# A helical minibinder on the surface of YtxJ

The starting design was a 93-residue minibinder directed at the bacillithiol system protein YtxJ from Pedobacter suwonensis. All structures and changes in binding described here were predicted, not measured.

Target sequence: MDLILKEDAEETNPTISNLHIQVICRTLLSCNCYSVNHIINIMTWVNLTSMEQLDEIKNASGFSLIFKHSTRCSISLMAKKNFEFDWDVIPSETKLYFLDLISYRDISNQIAEVFQVAHQSPQILLIKNGDCVLEASHSDISADEVAEVIAA

Starting binder sequence: EDEKRRFLREYSSELREIFREHEDELDEAEIEFVEFFGDQAFDDDDDIDEILSFFERQMGKMIRRAARRGRRRLLRALARLFRRFRRARRRLQ

A model of the two together, with the target as the first chain:
């Protein structure tokens, strides 16, 4: 069985390839010498799939980031890869939500209404205390700017 | 349109060559980006000008990362490519 070929299909998770995680986990489980958490210290997306999660975002006192992404659009994929390239500058307590616009148009519509921000694709919204404090779309999407706003 | 796509392929190829020559200095994120960009198809209906904007932004990020981590050889190579890219891109417009 070629484990490498199976793991190349994991493009739906944008943070670190599932191939890297699975290779590391198999090696460590075989050796049983290391904590996987020490080797995998990378931020990850929480999938935004329910209105309940949107309510949690609205009511949270800390920062939450919503990344709206269309899986059928090269521009959206480029924006996601550019954002992920340096997203470790964002404080680790920040909650990172990923919204698949193809599957969850109803949630996308509700985001525009709740936060009073016109829909764009791709788009990020940084939420604090129920308010959108930063919005950016297309090539303006930047992890550096998110980190700057959080630190302000 | 075809001219802009050839331009993107040319500079993508030069970027990959730089990464190959400096692979001992690359971190995981830099390797992942080079692999992603090499696999990306750009012949759909997507706006080529937006793709060029993302490529330019990515090179800027790689330059800043190389500077922060003291990667002087990589930084010089990336900076030269970035300046050439920006000048050539303006001429395409």

The binder laid helices 2 and 3, and the loop between them, against a helical stretch of the target running from S74 to D86. Binder F36, F37, F42 and F54 gathered around target M78, while binder A29, E30, Q58, K61, M62 and R65 surrounded target F85. Helix 3 also reached the target loop at H138 and S139, and binder K61 and R64 formed salt bridges with target D86 and D144, respectively.

## Around target N82 and F85

Round 1 combined A29→E in helix 2 with K61→L in helix 3. With these installed, the design was predicted to be an equivalent binder, and the starting design remained the current lead. E29 only grazed target F85, where alanine had rested against it. Leucine kept the lysine's contacts with target F85 and D86 but gave up its salt bridge to D86 and hydrogen bond to the N82 backbone. The pose shifted, bringing binder F33 onto target K81 and N82, so new packing may have offset the lost polar bonds.

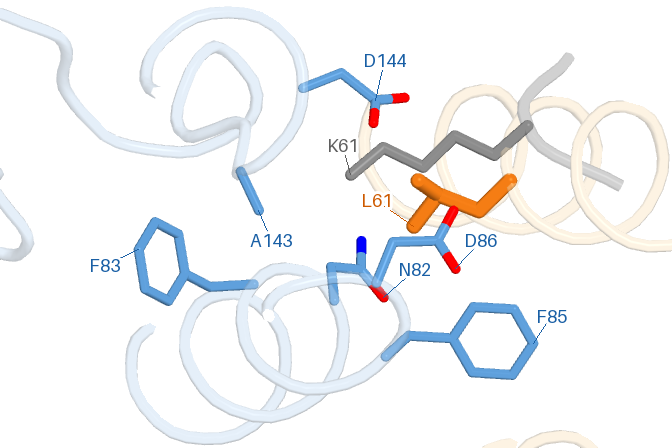
K61→L near target N82, F85 and D86, with the old side chain gray, the new one orange and target residues blue. Dashes in these pictures mark polar contacts in a single prediction; only those that persist from model to model count as bonds in the text.

Round 2 paired D44→P in the loop with Q58→A in helix 3. This binder was a stronger predicted hit and became the current lead. Position 44 had no steady target contact before or after. Alanine surrendered the glutamine's hydrogen bond to target N82 and its packing on F85, but in the shifted pose binder F33 and F37 settled against N82. The smaller residue may have made room, or proline may have stiffened the loop; their effects were not separated.

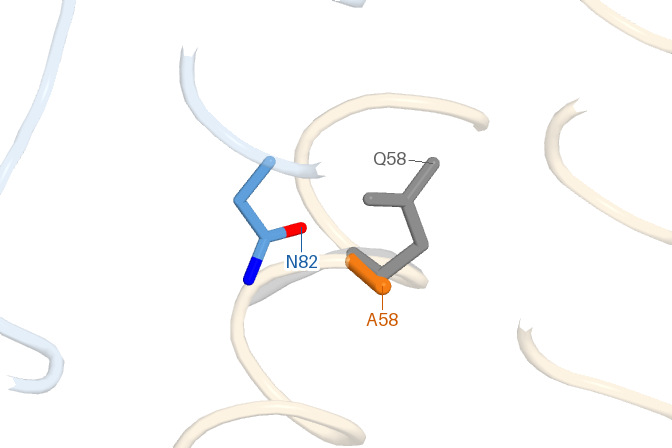
Q58→A beside target N82, with the old binder laid onto the new pose.

Round 3 tested A29→E alone. Following this substitution, the modelled complex was less stable, and the lead was kept. Alanine had skimmed target F85, and glutamate did little more, brushing E84 and F85. Elsewhere, binder F37 gained contact with target K81, but binder F33 and E50 lost their packing on target N82 and H138. The cost may have lain in those adjustments.

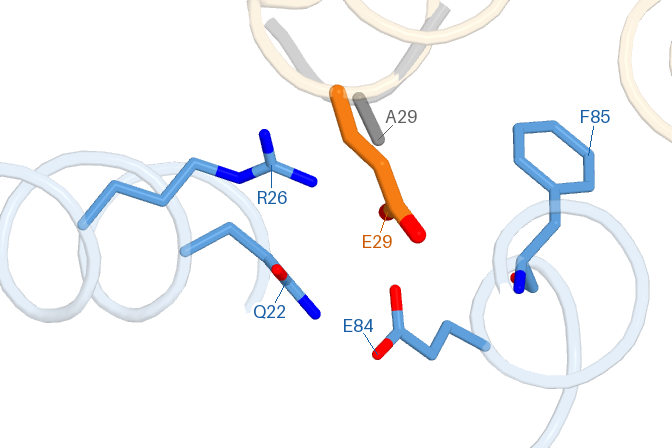
A29→E near target E84 and F85, with the old binder laid onto the new pose.

Round 4 brought E30→D and R65→M, in helices 2 and 3. The predicted affinity trailed that of the current lead, and neither was kept. Both original residues had lain against target F85; the shorter aspartate scarcely reached it, and methionine made no steady contact. Long charged side chains can cover an aromatic ring with their methylene groups while their tips stay in water, and losing that cover plausibly mattered.

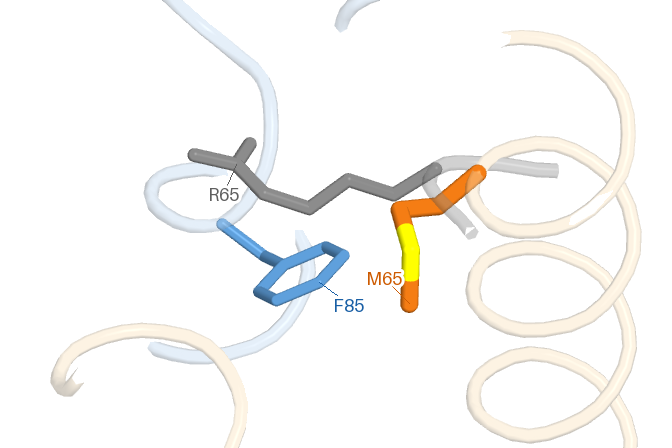
R65→M beside target F85.

## Around target M78

Round 5 made two substitutions in helix 2, E30→G and F36→Y. With these installed, the design was predicted to be a far inferior binder and was set aside. Glycine all but lost contact with target F85. Tyrosine kept the phenylalanine's packing on target L77 and M78 and added hydrogen bonds to the S74 and M78 backbone, but left K81 as the pose moved. Glycine may have weakened the helix, or the hydroxyl may have forced a poorer fit.

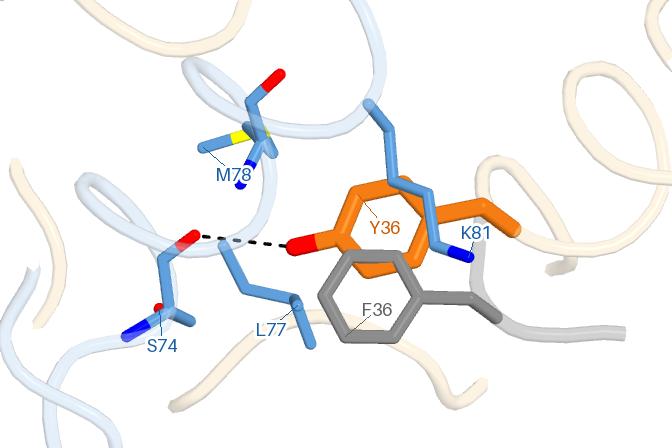
F36→Y among target S74, L77, M78 and K81.

Round 6 joined A29→E to F54→L in helix 3. This binder was a stronger predicted hit, and both substitutions entered the lead. E29 now lay properly against target F85. L54 kept the phenylalanine's contacts with target I75, M78, A79 and S139, released H138, and gained a backbone hydrogen bond to N82. Binder F33 and F37 also met target K81. Since A29→E alone had hurt, the smaller leucine probably allowed a closer fit, although it was not tested by itself.

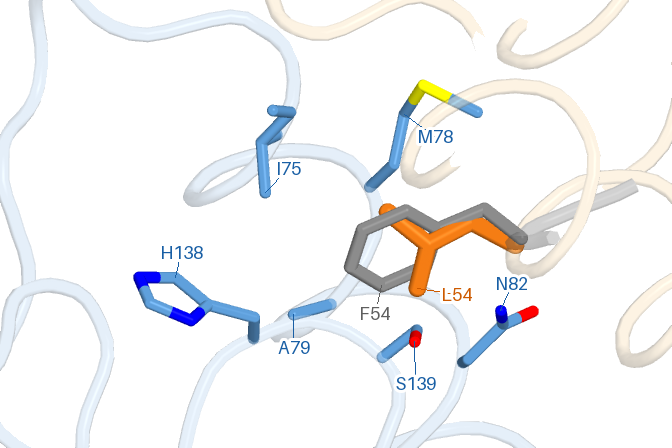
F54→L among target I75, M78, A79, N82, H138 and S139.

Round 7 introduced A58→G in helix 3. The modelled complex was much less stable, so alanine stayed. Either residue made only glancing contact with target N82, which explains little. However, binder F33 and F37 slipped off target K81, and binder Q40 off M78. Glycine favors helices much less than alanine does, and it may have loosened the framework holding these side chains.

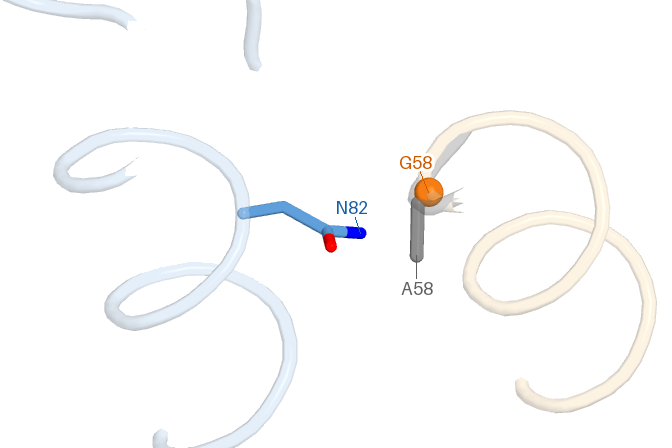
A58→G beside target N82, with the old binder laid onto the new pose.

Round 8 changed neighbors in helix 3, L54→I and F55→I. The predicted affinity fell far below that of the current lead, and both were discarded. I54 retained most of the leucine's contacts but missed target A79, while I55 lost the phenylalanine's hold on M78. Binder R65 also lost its hydrogen bond to the target F85 backbone. Isoleucine branches next to the backbone, and two in succession may have fitted this helix poorly.

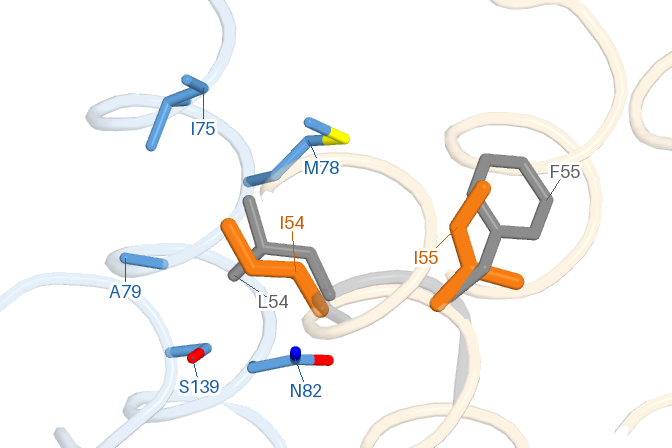
L54→I and F55→I near target I75, M78, A79, N82 and S139, with the old binder laid onto the new pose.

Round 9 made the single substitution F37→Y in helix 2. With it installed, the design was predicted to be a superior binder and took over as lead. Phenylalanine had lain against target M78, K81 and N82. Tyrosine stayed on M78, left K81 and formed a hydrogen bond to N82. The site apparently suited a ring with a polar tip, able to serve both the nonpolar methionine and the nearby amide.

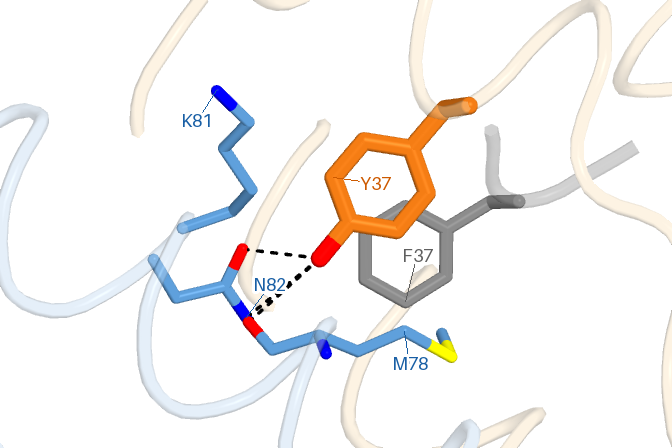
F37→Y beside target M78, K81 and N82.

## The edges near target S74, S139 and F85

Round 10 shortened a helix 3 side chain with E50→D. This binder was a weaker predicted hit, so glutamate stayed. It had touched target I75 and H138 and hydrogen-bonded to both the side chain and backbone of S139. Aspartate kept I75 and the side-chain bond but lost the rest. With the charge unchanged, reach was the likely difference.

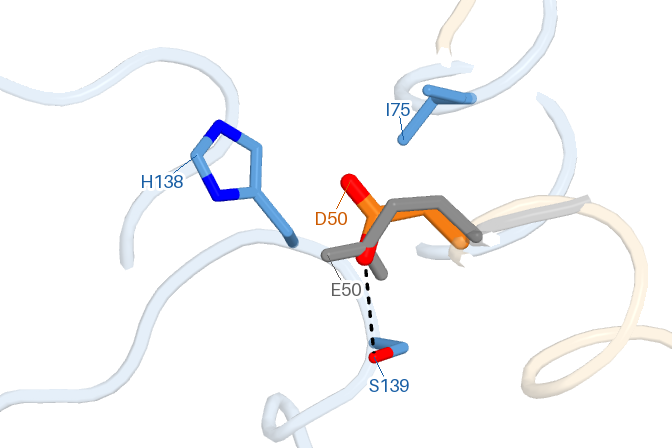
E50→D near target I75, H138 and S139.

Round 11 placed A41→E in the loop. The modelled complex was about equally stable, and the lead did not change. Alanine had brushed target S74, and the variant made a backbone hydrogen bond to it. The glutamate side chain found no partner, suggesting an exposed position with little to offer.

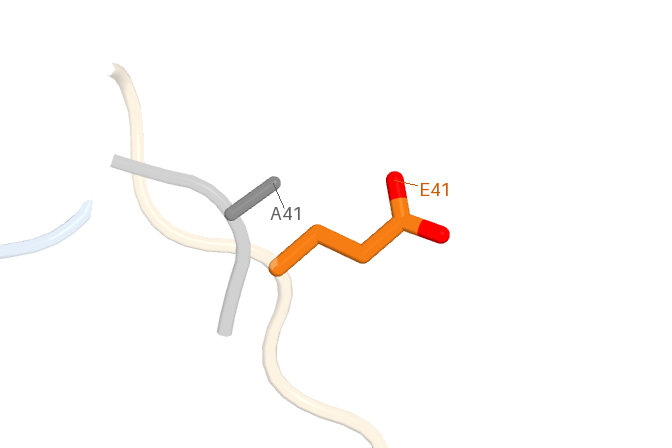
A41→E, with no target residue close enough to be drawn.

Round 12 combined E50→N, F55→V and R57→T, all in helix 3. The predicted affinity trailed that of the current lead, and none was retained. N50 kept only its contact with target I75, T57 lost the arginine's packing and hydrogen bond at S139, and V55 gave up a faint contact with M78. Binder S53 picked up a hydrogen bond to target S139, apparently too little to replace the longer side chains' hold on that loop.

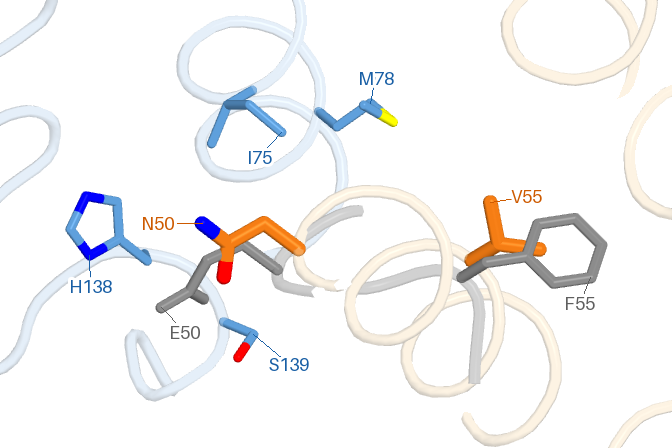
E50→N and F55→V near target I75, M78, H138 and S139.

Round 13 paired A41→V in the loop with R65→K in helix 3. The design was predicted to be an equivalent binder, leaving the lead in place. Valine, like alanine, merely grazed target S74. Lysine lost the arginine's hydrogen bond to the target F85 backbone but still packed on that residue, unlike methionine in round 4. The packing seemed to matter more than the bond.

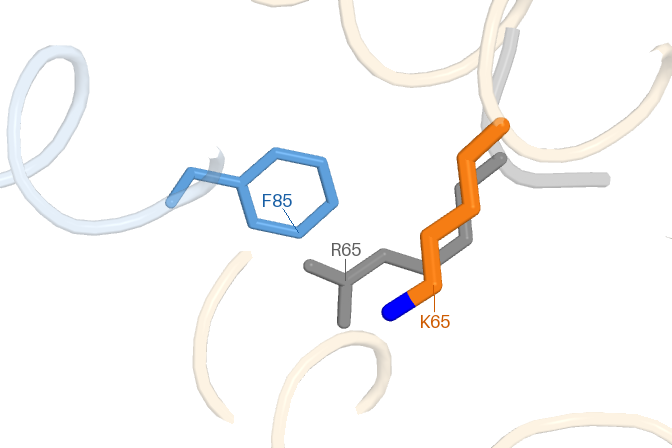
R65→K beside target F85.

## Along the faces of helices 2 and 3

Round 14 made I51→V, S53→N and K61→L in helix 3. This binder was a stronger predicted hit, and all three entered the lead. V51 added target I75 to the isoleucine's contact with M78. N53 packed and hydrogen-bonded against target S139, which serine had hardly reached. L61 kept the lysine's packing on target N82, F85 and D86 without the salt bridge. As in round 1, that bridge appeared dispensable, but the gain could not be assigned to one substitution.

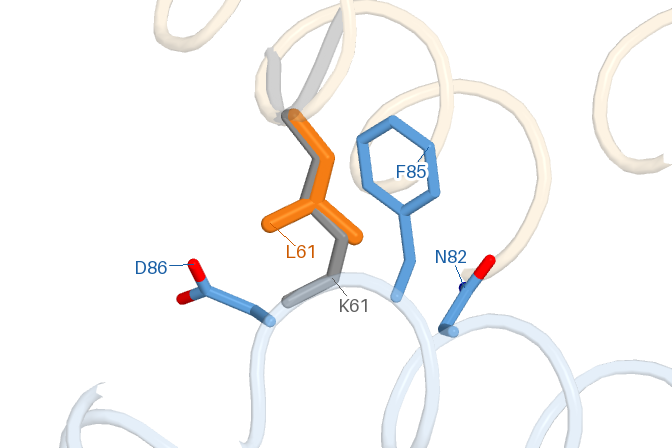
K61→L against target N82, F85 and D86, with the old binder laid onto the new pose.

Round 15 combined E30→M in helix 2, Q40→M in the loop and E50→D in helix 3. The modelled complex was about as stable as before, and none was adopted. M30 covered target F85 as glutamate had, although binder E29 lost contact there. M40 reached target M78, whereas glutamine had only skimmed S74. D50 still bonded to target S139 but lost its backbone and I75. The added nonpolar packing may have balanced those losses.

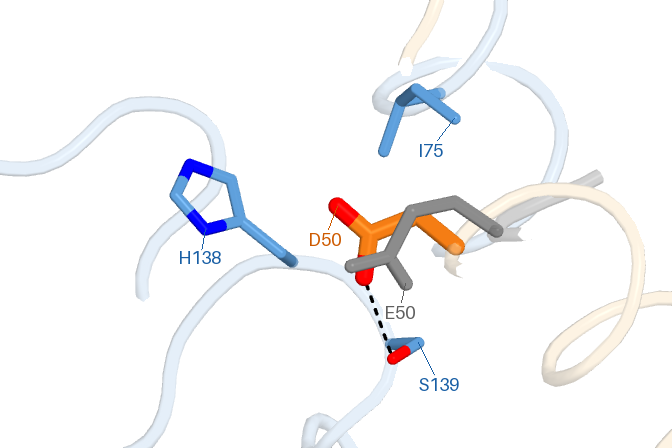
E50→D near target I75, H138 and S139.

Round 16 tested E32→D in helix 2 with M59→I in helix 3. The predicted affinity roughly equalled that of the current lead, which was retained. Neither original residue had steady target contact, nor did I59. D32 formed a salt bridge with target K81, while the pose shifted and binder V51 left target I75. Exposed salt bridges compete with water, which may explain why this one brought no net gain.

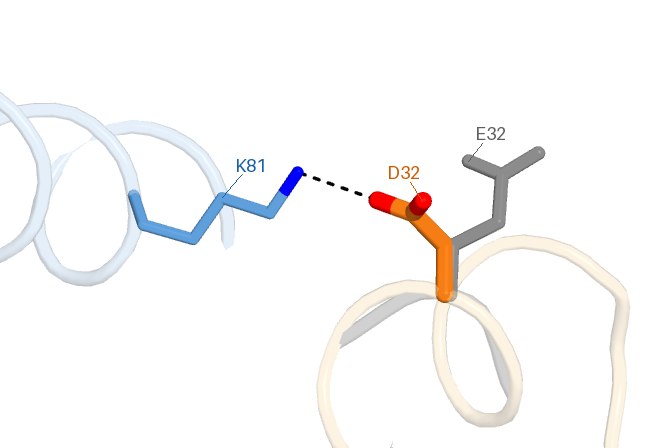
E32→D beside target K81, with the old binder laid onto the new pose.

Round 17 brought together E30→Q in helix 2, D47→N in the loop and E50→D in helix 3. With these installed, the design was predicted to be an inferior binder, and the lead stood. Q30 preserved the contact with target F85, and position 47 stayed at the fringe of I75. D50 again lost I75 and the S139 backbone, and binder E29 again left F85. The losses resembled those of round 15, perhaps now uncompensated without M40.

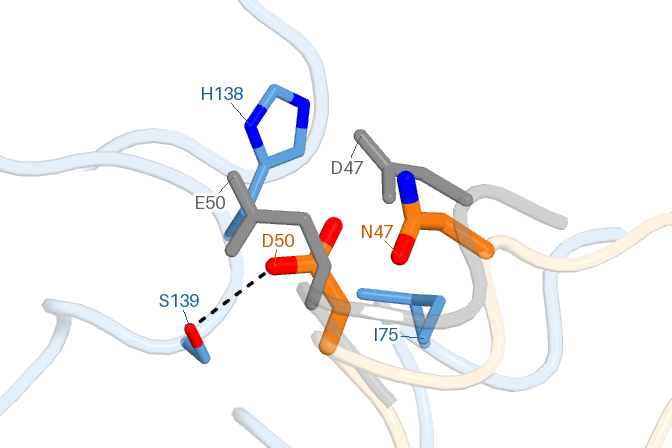
E50→D and D47→N near target I75, H138 and S139.

## The complete interface

The best design was the lead from round 14, carrying A29→E, F37→Y, D44→P, I51→V, S53→N, F54→L, Q58→A and K61→L. It was predicted to bind far better than the starting design, and its interface was modelled with confidence.

Final binder sequence: EDEKRRFLREYSSELREIFREHEDELDEEEIEFVEFYGDQAFDPDDDIDEVLNLFERAMGLMIRRAARRGRRRLLRALARLFRRFRRARRRLQ

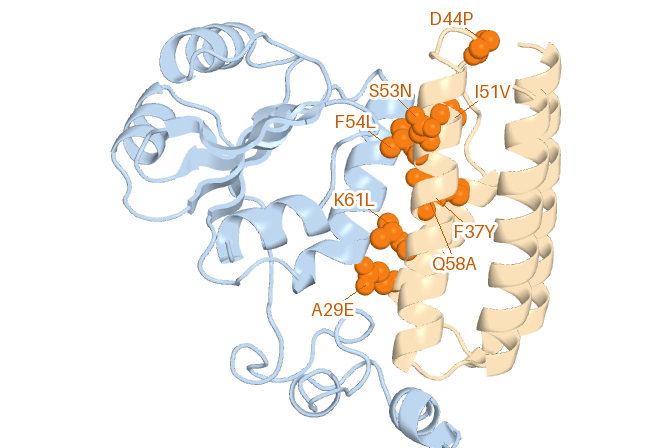
The final complex, with the target pale blue, the binder pale orange and side chains that differ from the start as orange spheres.

## What the YtxJ surface asks of a binder

The predictions favored a well-fitted nonpolar center over target I75, L77, M78 and A79, supplied by binder F36, F42, V51 and L54. Beside it, binder F33 covered target K81, N82 and F85, and tyrosine at 37 combined packing on M78 with a hydrogen bond to N82. Alanine suited binder position 58.

At the edges, the predictions favored reach. Target F85 was covered by long side chains at binder positions 29, 30 and 65, together with L61, although glutamate at 29 appeared in an improved design only alongside F54→L. Target S139 was held by the polar side chains of binder E50, N53 and R57, and binder R64 paired with target D86 and D144.

The predictions argued against glycine at binder position 58 and, unless offset elsewhere, shortening E50. They also disfavored isoleucines together at 54 and 55, G30 with Y36, and combinations that uncovered target F85. Extra polar bonds from binder positions 32 and 41 brought no evident predicted benefit.